A nanobody against a NIPSNAP domain-containing protein: reading the interface through substitutions

The target is a NIPSNAP domain-containing protein from Sphingomonadales; the stretch shown may be one domain of it.

Target sequence: MNCKHLLLSVAAAVSAAAMSAPASAQIELYKDYEPSPQVVEMTTVQVDDGQFETYLQGLKSTWIASNEVAKKLGIIKDYHIYWNTAPTVGTFDLVLEIVYPSVEDWAGSKANYMKFLDAYGKANIDKGDETVRSLYNKIREIKATYVMREVIVH

Starting nanobody sequence: QVQLQESGGGLVQAGGSLRLSCAVSGSIFSDYSFGWYRQAPGKQREFVASILPGGGTIYRDSVKGRFTISRDNAKNTVYLQMNSLKPEDTAVYYCNAKDQKNIGVPPAHIYWGQGTQVTVSS

Folding the sequences together gives this model.
Amino acid sequence: MNCKHLLLSVAAAVSAAAMSAPASAQIELYKDYEPSPQVVEMTTVQVDDGQFETYLQGLKSTWIASNEVAKKLGIIKDYHIYWNTAPTVGTFDLVLEIVYPSVEDWAGSKANYMKFLDAYGKANIDKGDETVRSLYNKIREIKATYVMREVIVH
Amino acid sequence: QVQLQESGGGLVQAGGSLRLSCAVSGSIFSDYSFGWYRQAPGKQREFVASILPGGGTIYRDSVKGRFTISRDNAKNTVYLQMNSLKPEDTAVYYCNAKDQKNIGVPPAHIYWGQGTQVTVSS
């Protein structure tokens, strides 16, 4: 899976050299294509043999519950869990995906943090942290994190 | 607990350069994304740049090509190289850290430094 190639750095797409090229040779940033303002964060997870349902059950009360609150607050647009139903050995079993409205929302803010803390509650954060230490860290491995923007071709 | 300490701010003339540093302690540095934010008087805090555990970078459009974020895992330090500075870059610059391994409650694991002043005179 080649998700790193979806993280676009478009800073180099506009240059003085483009002004000297024949018009038909090159697509142009913000004319022919552009990155979506939304940011997709994907975390790939390998789950120990026999622990898939245990991990999912834990996620209901931690990752899913907290993302439902964040979604209701408008901090995230959506979240998804993808099952890699034909993994090769030593790869990942799940993708945990969060969709943010913007790079600023992905990067975080004090205002959004305080809204989340107020709505979700410190006690539930503490329970989630305990679940990570006592369960998740023993039954799964975080393989990679990707931060991507959809390329919109016109 | 993760602690962040910024340094390297100061006064510089337009067109000049500064390098900000953010010293990180209290956690496994390699598990985190780091970012720089800035806040000018009377304005909302705005995103400047981020760097992922794997080294991928994200920039605010207005600083692309002028600013470079980097990380030194051996020194547990994040840098922001700021070139071609403009008066509109004047702000307090804040470092933050986002835990990419503690993903039980994702919004809860973001930590902030206290800031360093950057002033660009015309």
């Amino acid at each position: 899976m080649n998700c790193k190639h979806l993280l676009l750095s478009v800073a180099a797409a506009v240059s003085a050299a483009a002004m000297s090229a024949p018009a038909s040779a090159q697509i142009e940033l913000y004319k022919d294509y552009e990155p979506s303002p939304q940011v997709v964060e994907m975390t790939t997870v390998q789950v120990d043999d026999g622990q898939f349902e245990t991990y999912l059950q834990g996620l209901k009360s931690t990752w899913i519950a907290s993302n439902e609150v964040a979604k209701k607050l408008g901090i995230i647009k959506d979240y998804h869990i993808y099952w890699n139903t034909a993994p090769t050995v030593g790869t990942f079993d799940l993708v945990l995906e969060i969709v943010y409205p913007s790079v600023e929302d992905w990067a975080g803010s004090k205002a959004n943090y305080m809204k989340f803390l107020d709505a979700y509650g410190k006690a539930n954060i503490d329970k989630g942290d305990e679940t990570v230490r006592s369960l998740y860290n023993k039954i799964r491995e975080i393989k990679a994190t990707y931060v991507m923007r959809e390329v919109i071709v016109h | 607990q993760v602690q962040l300490q910024e340094s390297g701010g100061g006064l510089v003339q337009a067109g000049g350069s500064l390098r900000l540093s953010c010293a990180v302690s209290g956690s496994i540095f390699s598990d985190y994304s780091f970012g720089w934010y800035r806040q000018a008087p009377g304005k909302q805090r705005e995103f400047v740049a981020s760097i992922l555990p794997g080294g991928g970078t994200i920039y605010r459009d207005s600083v692309k090509g002028r600013f470079t974020i980097s990380r030194d895992n051996a020194k547990n330090t994040v840098y922001l190289q700021m070139n071609s500075l403009k008066p509109e870059d004047t702000a307090v610059y804040y470092c933050n850290a986002k835990d990419q391994k503690n993903i039980g409650v994702p919004p809860a694991h973001i930590y902030w430094g206290q800031g360093t002043q950057v002033t660009v005179s015309s």

Everything here, structures and outcomes alike, is computed; nothing has been measured. Residues are numbered sequentially along each chain, so the nanobody numbers follow no antibody scheme.

Let's look at the site. The target offers a largely hydrophobic, aromatic surface, with Trp63, Trp106, Phe116, Tyr120 and Ile125 on helices and Thr43 and Ile142 on strands. Acidic residues interrupt it, notably Glu41 and Asp129. In the starting model, the binder's long CDR3 covers most of this. Its Lys98 forms a salt bridge with target Glu41, its Asn102 and His109 hydrogen-bond to target Asp129, and its Val105 sits against target Ser66, Phe116 and Tyr120. From CDR2, binder Ser50, Leu52 and Ile58 all meet target Trp106. Each variant below is compared with the parent sequence, meaning the best design so far.

1. The first variant carries S50T and L52V in CDR2 and G104F in CDR3. It ranks far worse, and the parent sequence stays as it is. In the parent, Ser50 and Leu52 touch target Trp106, and Gly104 shares a backbone-to-backbone hydrogen bond with target Trp63. The variant's modelled placement is too uncertain to read new contacts. A large aromatic ring replacing glycine may be too bulky here, but three substitutions arrive together and none can be singled out.

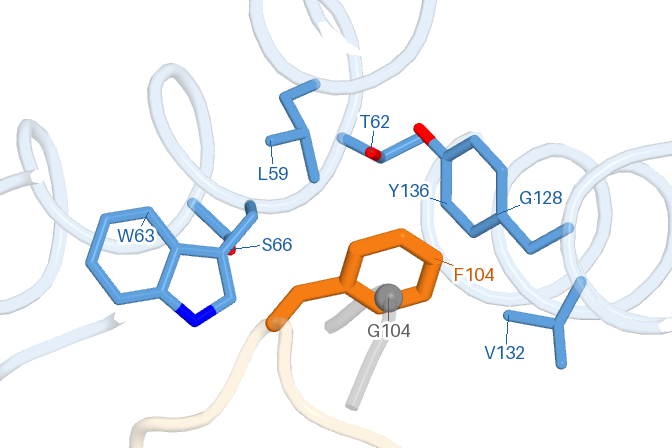
Close-up of G104F laid onto the earlier design's pose, with the old side chain gray, the new one orange, and target residues including Thr62, Trp63 and Tyr136 blue. Here and below, any dashes link polar atoms that lie close in one sampled model; some don't hold up in repeat predictions, and the text doesn't count them.

2. Next comes a single CDR3 substitution, K98L. It is predicted to weaken binding greatly, so the parent sequence is kept. Lys98 pairs its positive charge with target Glu41 and hydrogen-bonds to the backbone of target Trp106. The model finds no reliable placement for the leucine version. The likely reason is charge: leucine has none to offer Glu41.

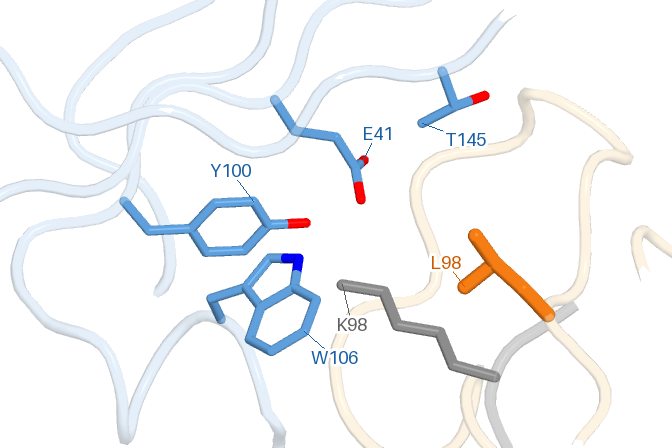
Close-up of K98L, with target residues Glu41, Tyr100, Trp106 and Thr145.

3. P107V, also in CDR3, is the only substitution in this variant. It is superior by the score and becomes part of the parent sequence. Proline 107 rests against target Phe116, and valine does the same. The listed contacts therefore don't explain the gain; all they show is that one hydrophobic residue has replaced another without losing its partner.

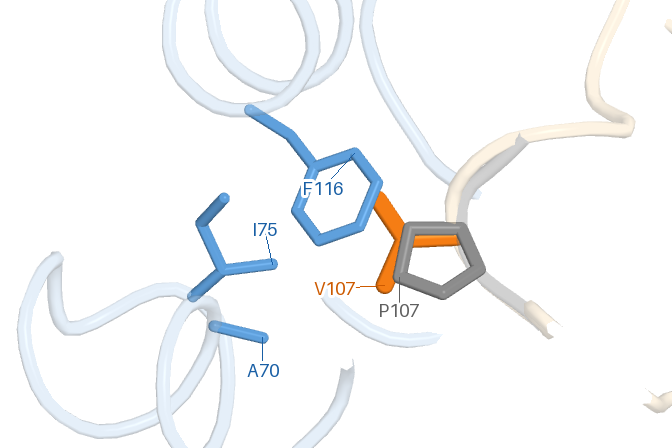
Close-up of P107V, with target residues Ala70, Ile75 and Phe116.

4. Three CDR3 substitutions come together here: N102S, G104Y and P106L. The modelled interface deteriorates severely, and the parent sequence stands. Asn102 had hydrogen-bonded to target Asp129 and touched Val132; Ser102 keeps no steady contact. Tyr104 gains several neighbors, among them target Ser66, Tyr120 and Ile125, while Leu106 trades target Trp63 and Ile98 for Tyr100. The whole pose shifts, and binder Asn96 loses its hydrogen bond to the backbone of target Ala107. Bulk at position 104 may contribute to the shift, though the trio can't be separated.

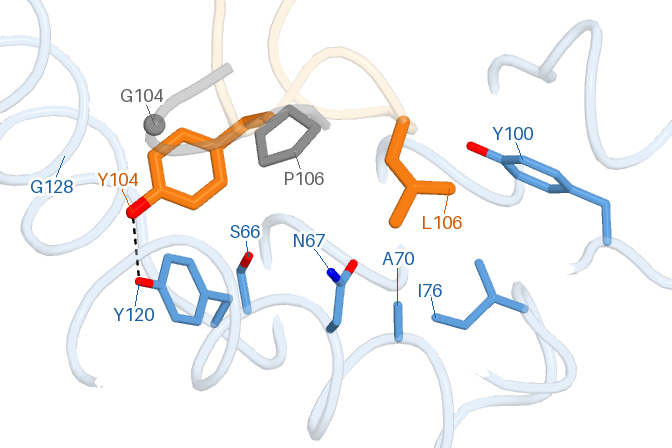
Close-up of G104Y and P106L, the old binder laid onto the new pose, with target residues including Ser66, Tyr100 and Tyr120.

5. This variant pairs Q100K with P106D, both in CDR3. It is computed to be strongly unfavorable, and the parent sequence is unchanged. Gln100 has only slight contact with the target, near Glu41, Trp106, Ile142 and Thr145, whereas Pro106 lies against target Trp63 and Ile98. No dependable pose emerges for the new pair. Aspartate would bring a negative charge to a hydrophobic patch, a plausible cause, but Q100K could matter as well.

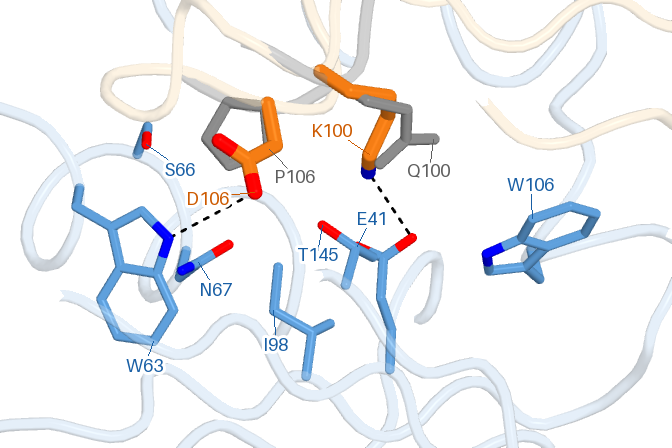
Close-up of P106D and Q100K, with target residues including Glu41, Trp63, Ile98 and Trp106.

6. I58L in CDR2 is combined with G104A in CDR3. The pair ranks better, and both are carried forward. Leu58 keeps its contact with target Val147 but gives up Trp106. Ala104 preserves the backbone hydrogen bond with target Trp63, adds one from its backbone to Ser66, and newly touches Thr62, Gly128 and Tyr136. A small methyl group seems to fit where glycine left room, although the two substitutions are not tested apart.

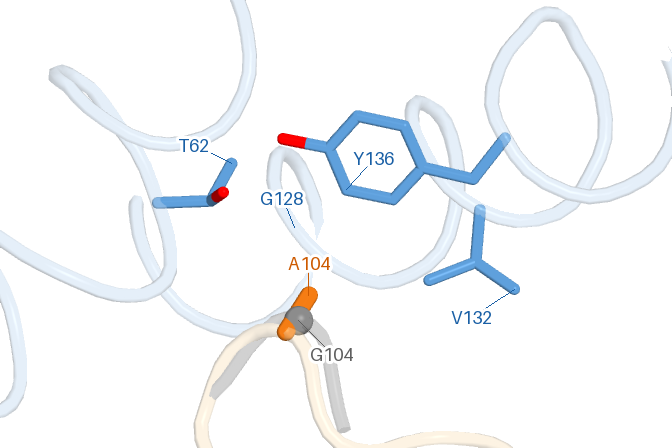
Close-up of G104A, with target residues Thr62, Gly128, Val132 and Tyr136.

7. Now S50E, A104R and A108W are introduced at once. The result is far inferior by the score, and the parent sequence remains. Before the change, Ser50 meets target Trp106, Ala104 has the contacts just described, and Ala108 touches target Ile125. Afterwards the model is too unsure of the pose to say what replaces them. Two new charges and one large ring enter a mostly hydrophobic interface; any of them could be responsible.

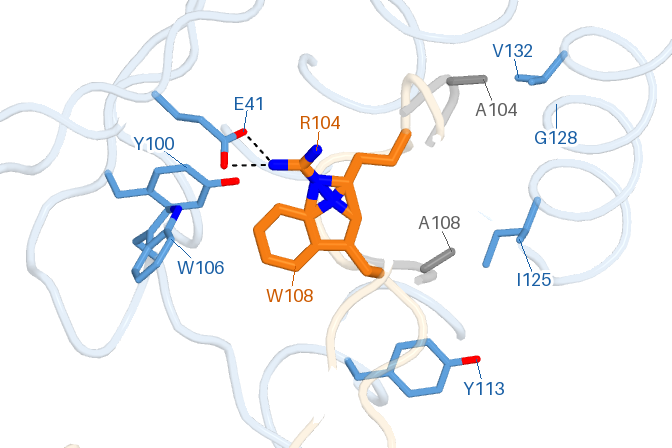
Close-up of A104R and A108W, with target residues including Trp106, Tyr113, Ile125 and Val132.

8. Here the substitutions are K98R, I103P and A104G. Together they are predicted to weaken binding greatly, so nothing is carried forward. Arg98 still hydrogen-bonds to the backbone of target Trp106, but the salt bridge with Glu41 is gone even though the positive charge remains. Pro103 swaps target Thr43 for Leu96 and keeps Ile142. Gly104 keeps its backbone bond with Trp63 yet loses Thr62, Gly128, Tyr136 and the bond to Ser66. The lost contacts fit the drop, without showing which substitution costs most.

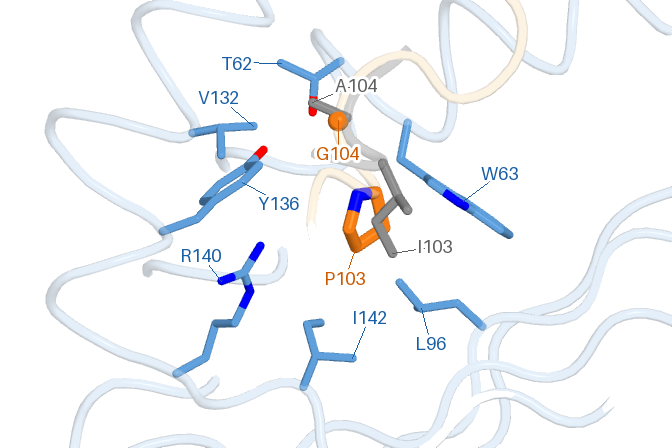
Close-up of A104G and I103P, with target residues including Thr62, Leu96, Tyr136 and Ile142.

9. N102V stands alone in this variant. It ranks far worse, leaving the parent sequence in place. Asn102 hydrogen-bonds to target Asp129 and lies against Val132; with valine, the model offers no trustworthy pose. Valine might suit Val132, but its side chain cannot hydrogen-bond to Asp129, and that lost polarity is the probable problem.

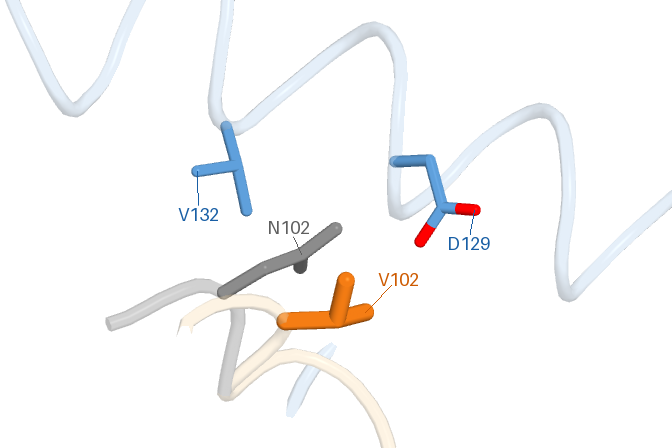
Close-up of N102V, with target residues Asp129 and Val132.

10. In CDR2, S50V is tried by itself. The modelled interface improves, and valine joins the parent sequence. Position 50 faces target Trp106 before and after. Around it, binder Ser33 now reaches Trp106, Gln100 reaches Thr145, and Leu58 moves from Val147 to Val103. A hydrophobic side chain probably suits the tryptophan better than serine's hydroxyl does.

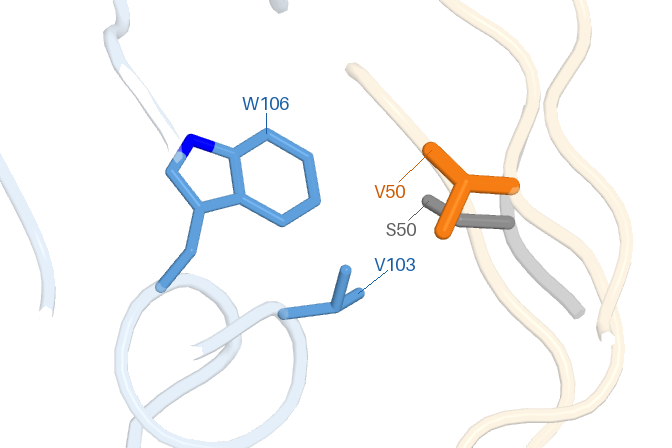
Close-up of S50V, with target residues Val103 and Trp106.

11. A104Y is a single substitution in CDR3. It is computed to be highly unfavorable, and Ala104 stays. The contact list alone would not suggest this: Tyr104 touches Thr62, Trp63, Ile125 and Val132 on the target and hydrogen-bonds to Asp129. Yet binder Val105 loses target Tyr120 and Ile125, and Gln100 loses Thr145. Perhaps the ring is simply too large, gaining its own contacts at its neighbors' expense.

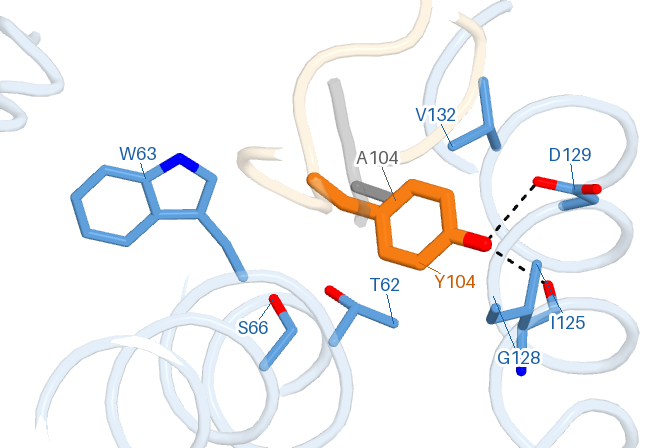
Close-up of A104Y, with target residues including Trp63, Ile125, Asp129 and Val132.

12. Q100G is joined by V107P, which restores the starting residue at 107. This variant ranks far worse, and the parent sequence holds. Gly100 loses target Thr145 and only grazes Ile142, as expected when a side chain is removed. Pro107 still meets target Phe116. Elsewhere, binder Ser33 loses Trp106 and Lys98 loses a hydrogen bond to Tyr100. The two substitutions share the blame unresolved.

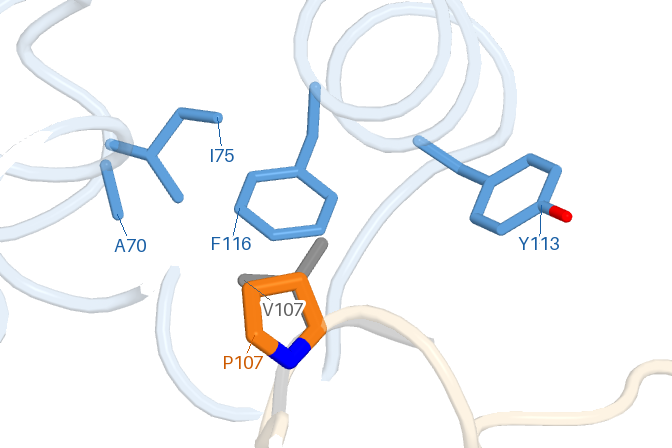
Close-up of V107P, with target residues Ala70, Ile75, Tyr113 and Phe116.

13. I110L, near the end of CDR3, is another single substitution. Binding is predicted to weaken by a large margin, so isoleucine is retained. Ile110 sits firmly against target Ala107; Leu110 makes only marginal contact with Ala107, Gly108 and Ser109, and binder Gln100 loses Thr145. Leucine is the same size but differently branched, so shape may matter here, though the drop is larger than these contacts readily explain.

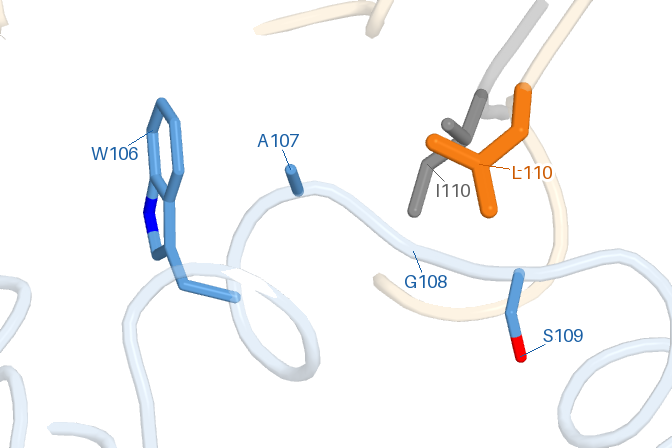
Close-up of I110L, with target residues Trp106, Ala107, Gly108 and Ser109.

14. L52E in CDR2 and K98Q in CDR3 are made together. They prove far inferior by the score, and neither is kept. Leu52 lies against target Trp106 and Val147, while Lys98 bridges to Glu41 and hydrogen-bonds to Tyr100. No new pose can be trusted. One substitution puts a charge among hydrophobic neighbors and the other removes a charge facing Glu41; both look costly, but they are not separated.

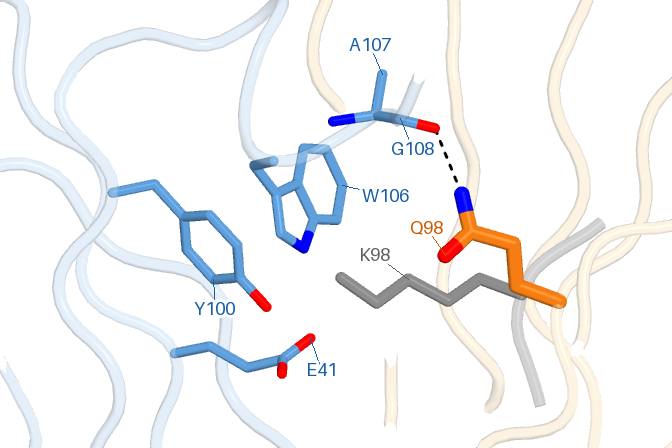
Close-up of K98Q, with target residues including Glu41, Tyr100 and Trp106.

15. I28T moves us to CDR1. Its predicted effect is essentially neutral, and the parent sequence keeps isoleucine. Neither residue has a steady contact with the target, which fits the absence of any clear change.

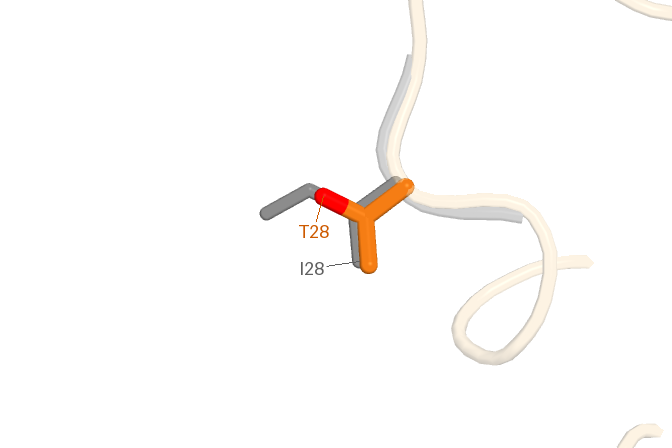
Close-up of I28T, where no target residue is close enough to be drawn.

16. I103W and I110V are introduced as a pair in CDR3. The variant ranks worse, and the parent sequence is retained. Trp103 keeps target Thr43 and Ile142 and adds Trp63 and Leu96. Val110, however, only skims Ala107, and binder Asn102 loses its hydrogen bond to Asp129. The larger ring may disturb its neighbors, but the smaller residue at 110 is an equally open explanation.

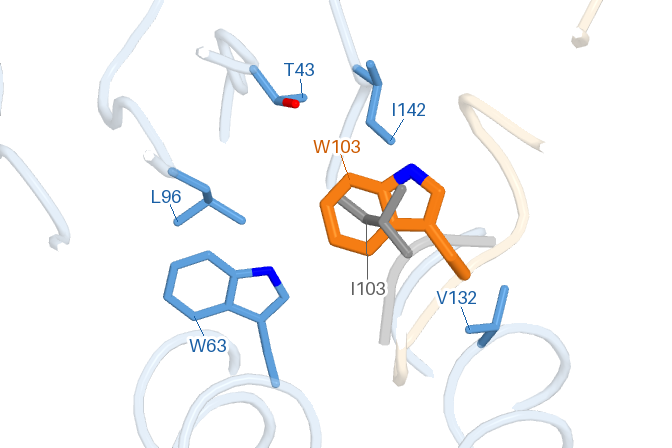
Close-up of I103W, with target residues including Thr43, Trp63, Leu96 and Ile142.

17. This variant combines V50I, V105L and P106S. It is computed to be unfavorable, and all three are dropped. Ile50 still meets target Trp106. Leu105 keeps Tyr120 and Ile125 but loses Ser66 and Phe116, while Ser106 gives up Trp63 and Ile98 for a hydrogen bond to Asn67. Exchanging hydrophobic contact for one polar bond may be a poor trade, though the score belongs to all three.

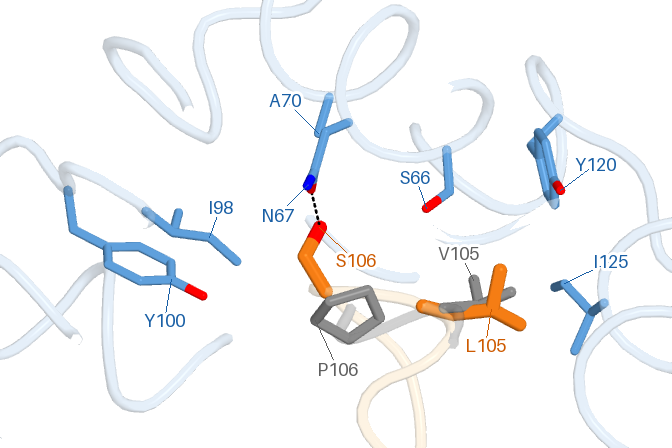
Close-up of V105L and P106S, with target residues including Ser66, Asn67, Ile98 and Tyr120.

18. A104L, V105F and A108V enlarge three CDR3 side chains. The trio is predicted to strengthen binding, and all three enter the parent sequence. Leu104 gives up the backbone bond with target Trp63 but keeps the one to Ser66, and adds contacts with Thr62, Trp63 and Val132. Phe105 keeps all of valine's partners and gains Gly128; Val108 adds Tyr113 and Phe116 to Ile125. Binder Pro106 moves from Trp63 and Ile98 to Ala70 and Ile76. Greater hydrophobic size appears to suit this surface, with credit shared among the three.

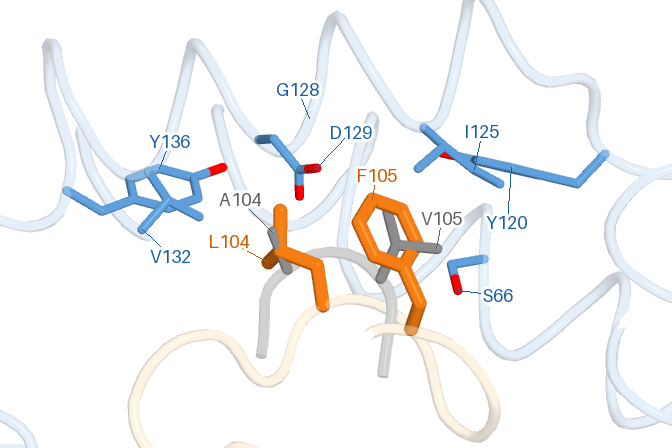
Close-up of A104L and V105F, with target residues including Ser66, Tyr120, Ile125 and Tyr136.

That last variant is the overall best, and it is predicted to be far better than the starting design. It differs at six positions: S50V, I58L, G104L, V105F, P107V and A108V.

Final nanobody sequence: QVQLQESGGGLVQAGGSLRLSCAVSGSIFSDYSFGWYRQAPGKQREFVAVILPGGGTLYRDSVKGRFTISRDNAKNTVYLQMNSLKPEDTAVYYCNAKDQKNILFPVVHIYWGQGTQVTVSS

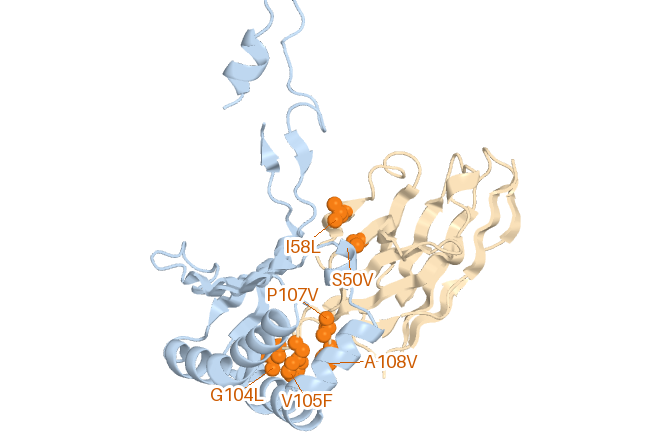
The whole final complex, with the target pale blue, the binder pale orange, and side chains that differ from the start shown as orange spheres.

So what does this target want from a binder? The predictions favor a CDR3 that is hydrophobic across the middle and polar at a few fixed points. Lysine at 98 faces Glu41, and every variant that replaces it falls far behind, though only leucine is tested alone. Asparagine at 102 answers Asp129; valine alone fares far worse there, as does a group containing serine.

Between and beyond those points, hydrophobic side chains do the work. Position 104 accepts alanine and then leucine within improving groups, while tyrosine alone, and groups bringing phenylalanine, tyrosine or arginine, rank far worse. Medium size without a ring or charge looks safest. Phenylalanine at 105 and valine at 108 belong to the best trio, so their separate worth is unknown. Proline at 106 is best left alone, since leucine, aspartate and serine all appear only in losing groups. Valine is favored at 107, and isoleucine at 110, where even leucine is costly.

In CDR2, valine at 50 helps by itself against Trp106, and leucine at 52 is worth keeping, since its replacements appear only in losing groups. Position 28 looks free to vary. Above all, the predictions advise against placing charge on the hydrophobic patches, removing the partners of Glu41 and Asp129, or judging a substitution by its new contacts alone: Tyr104 gains many and still ranks far worse.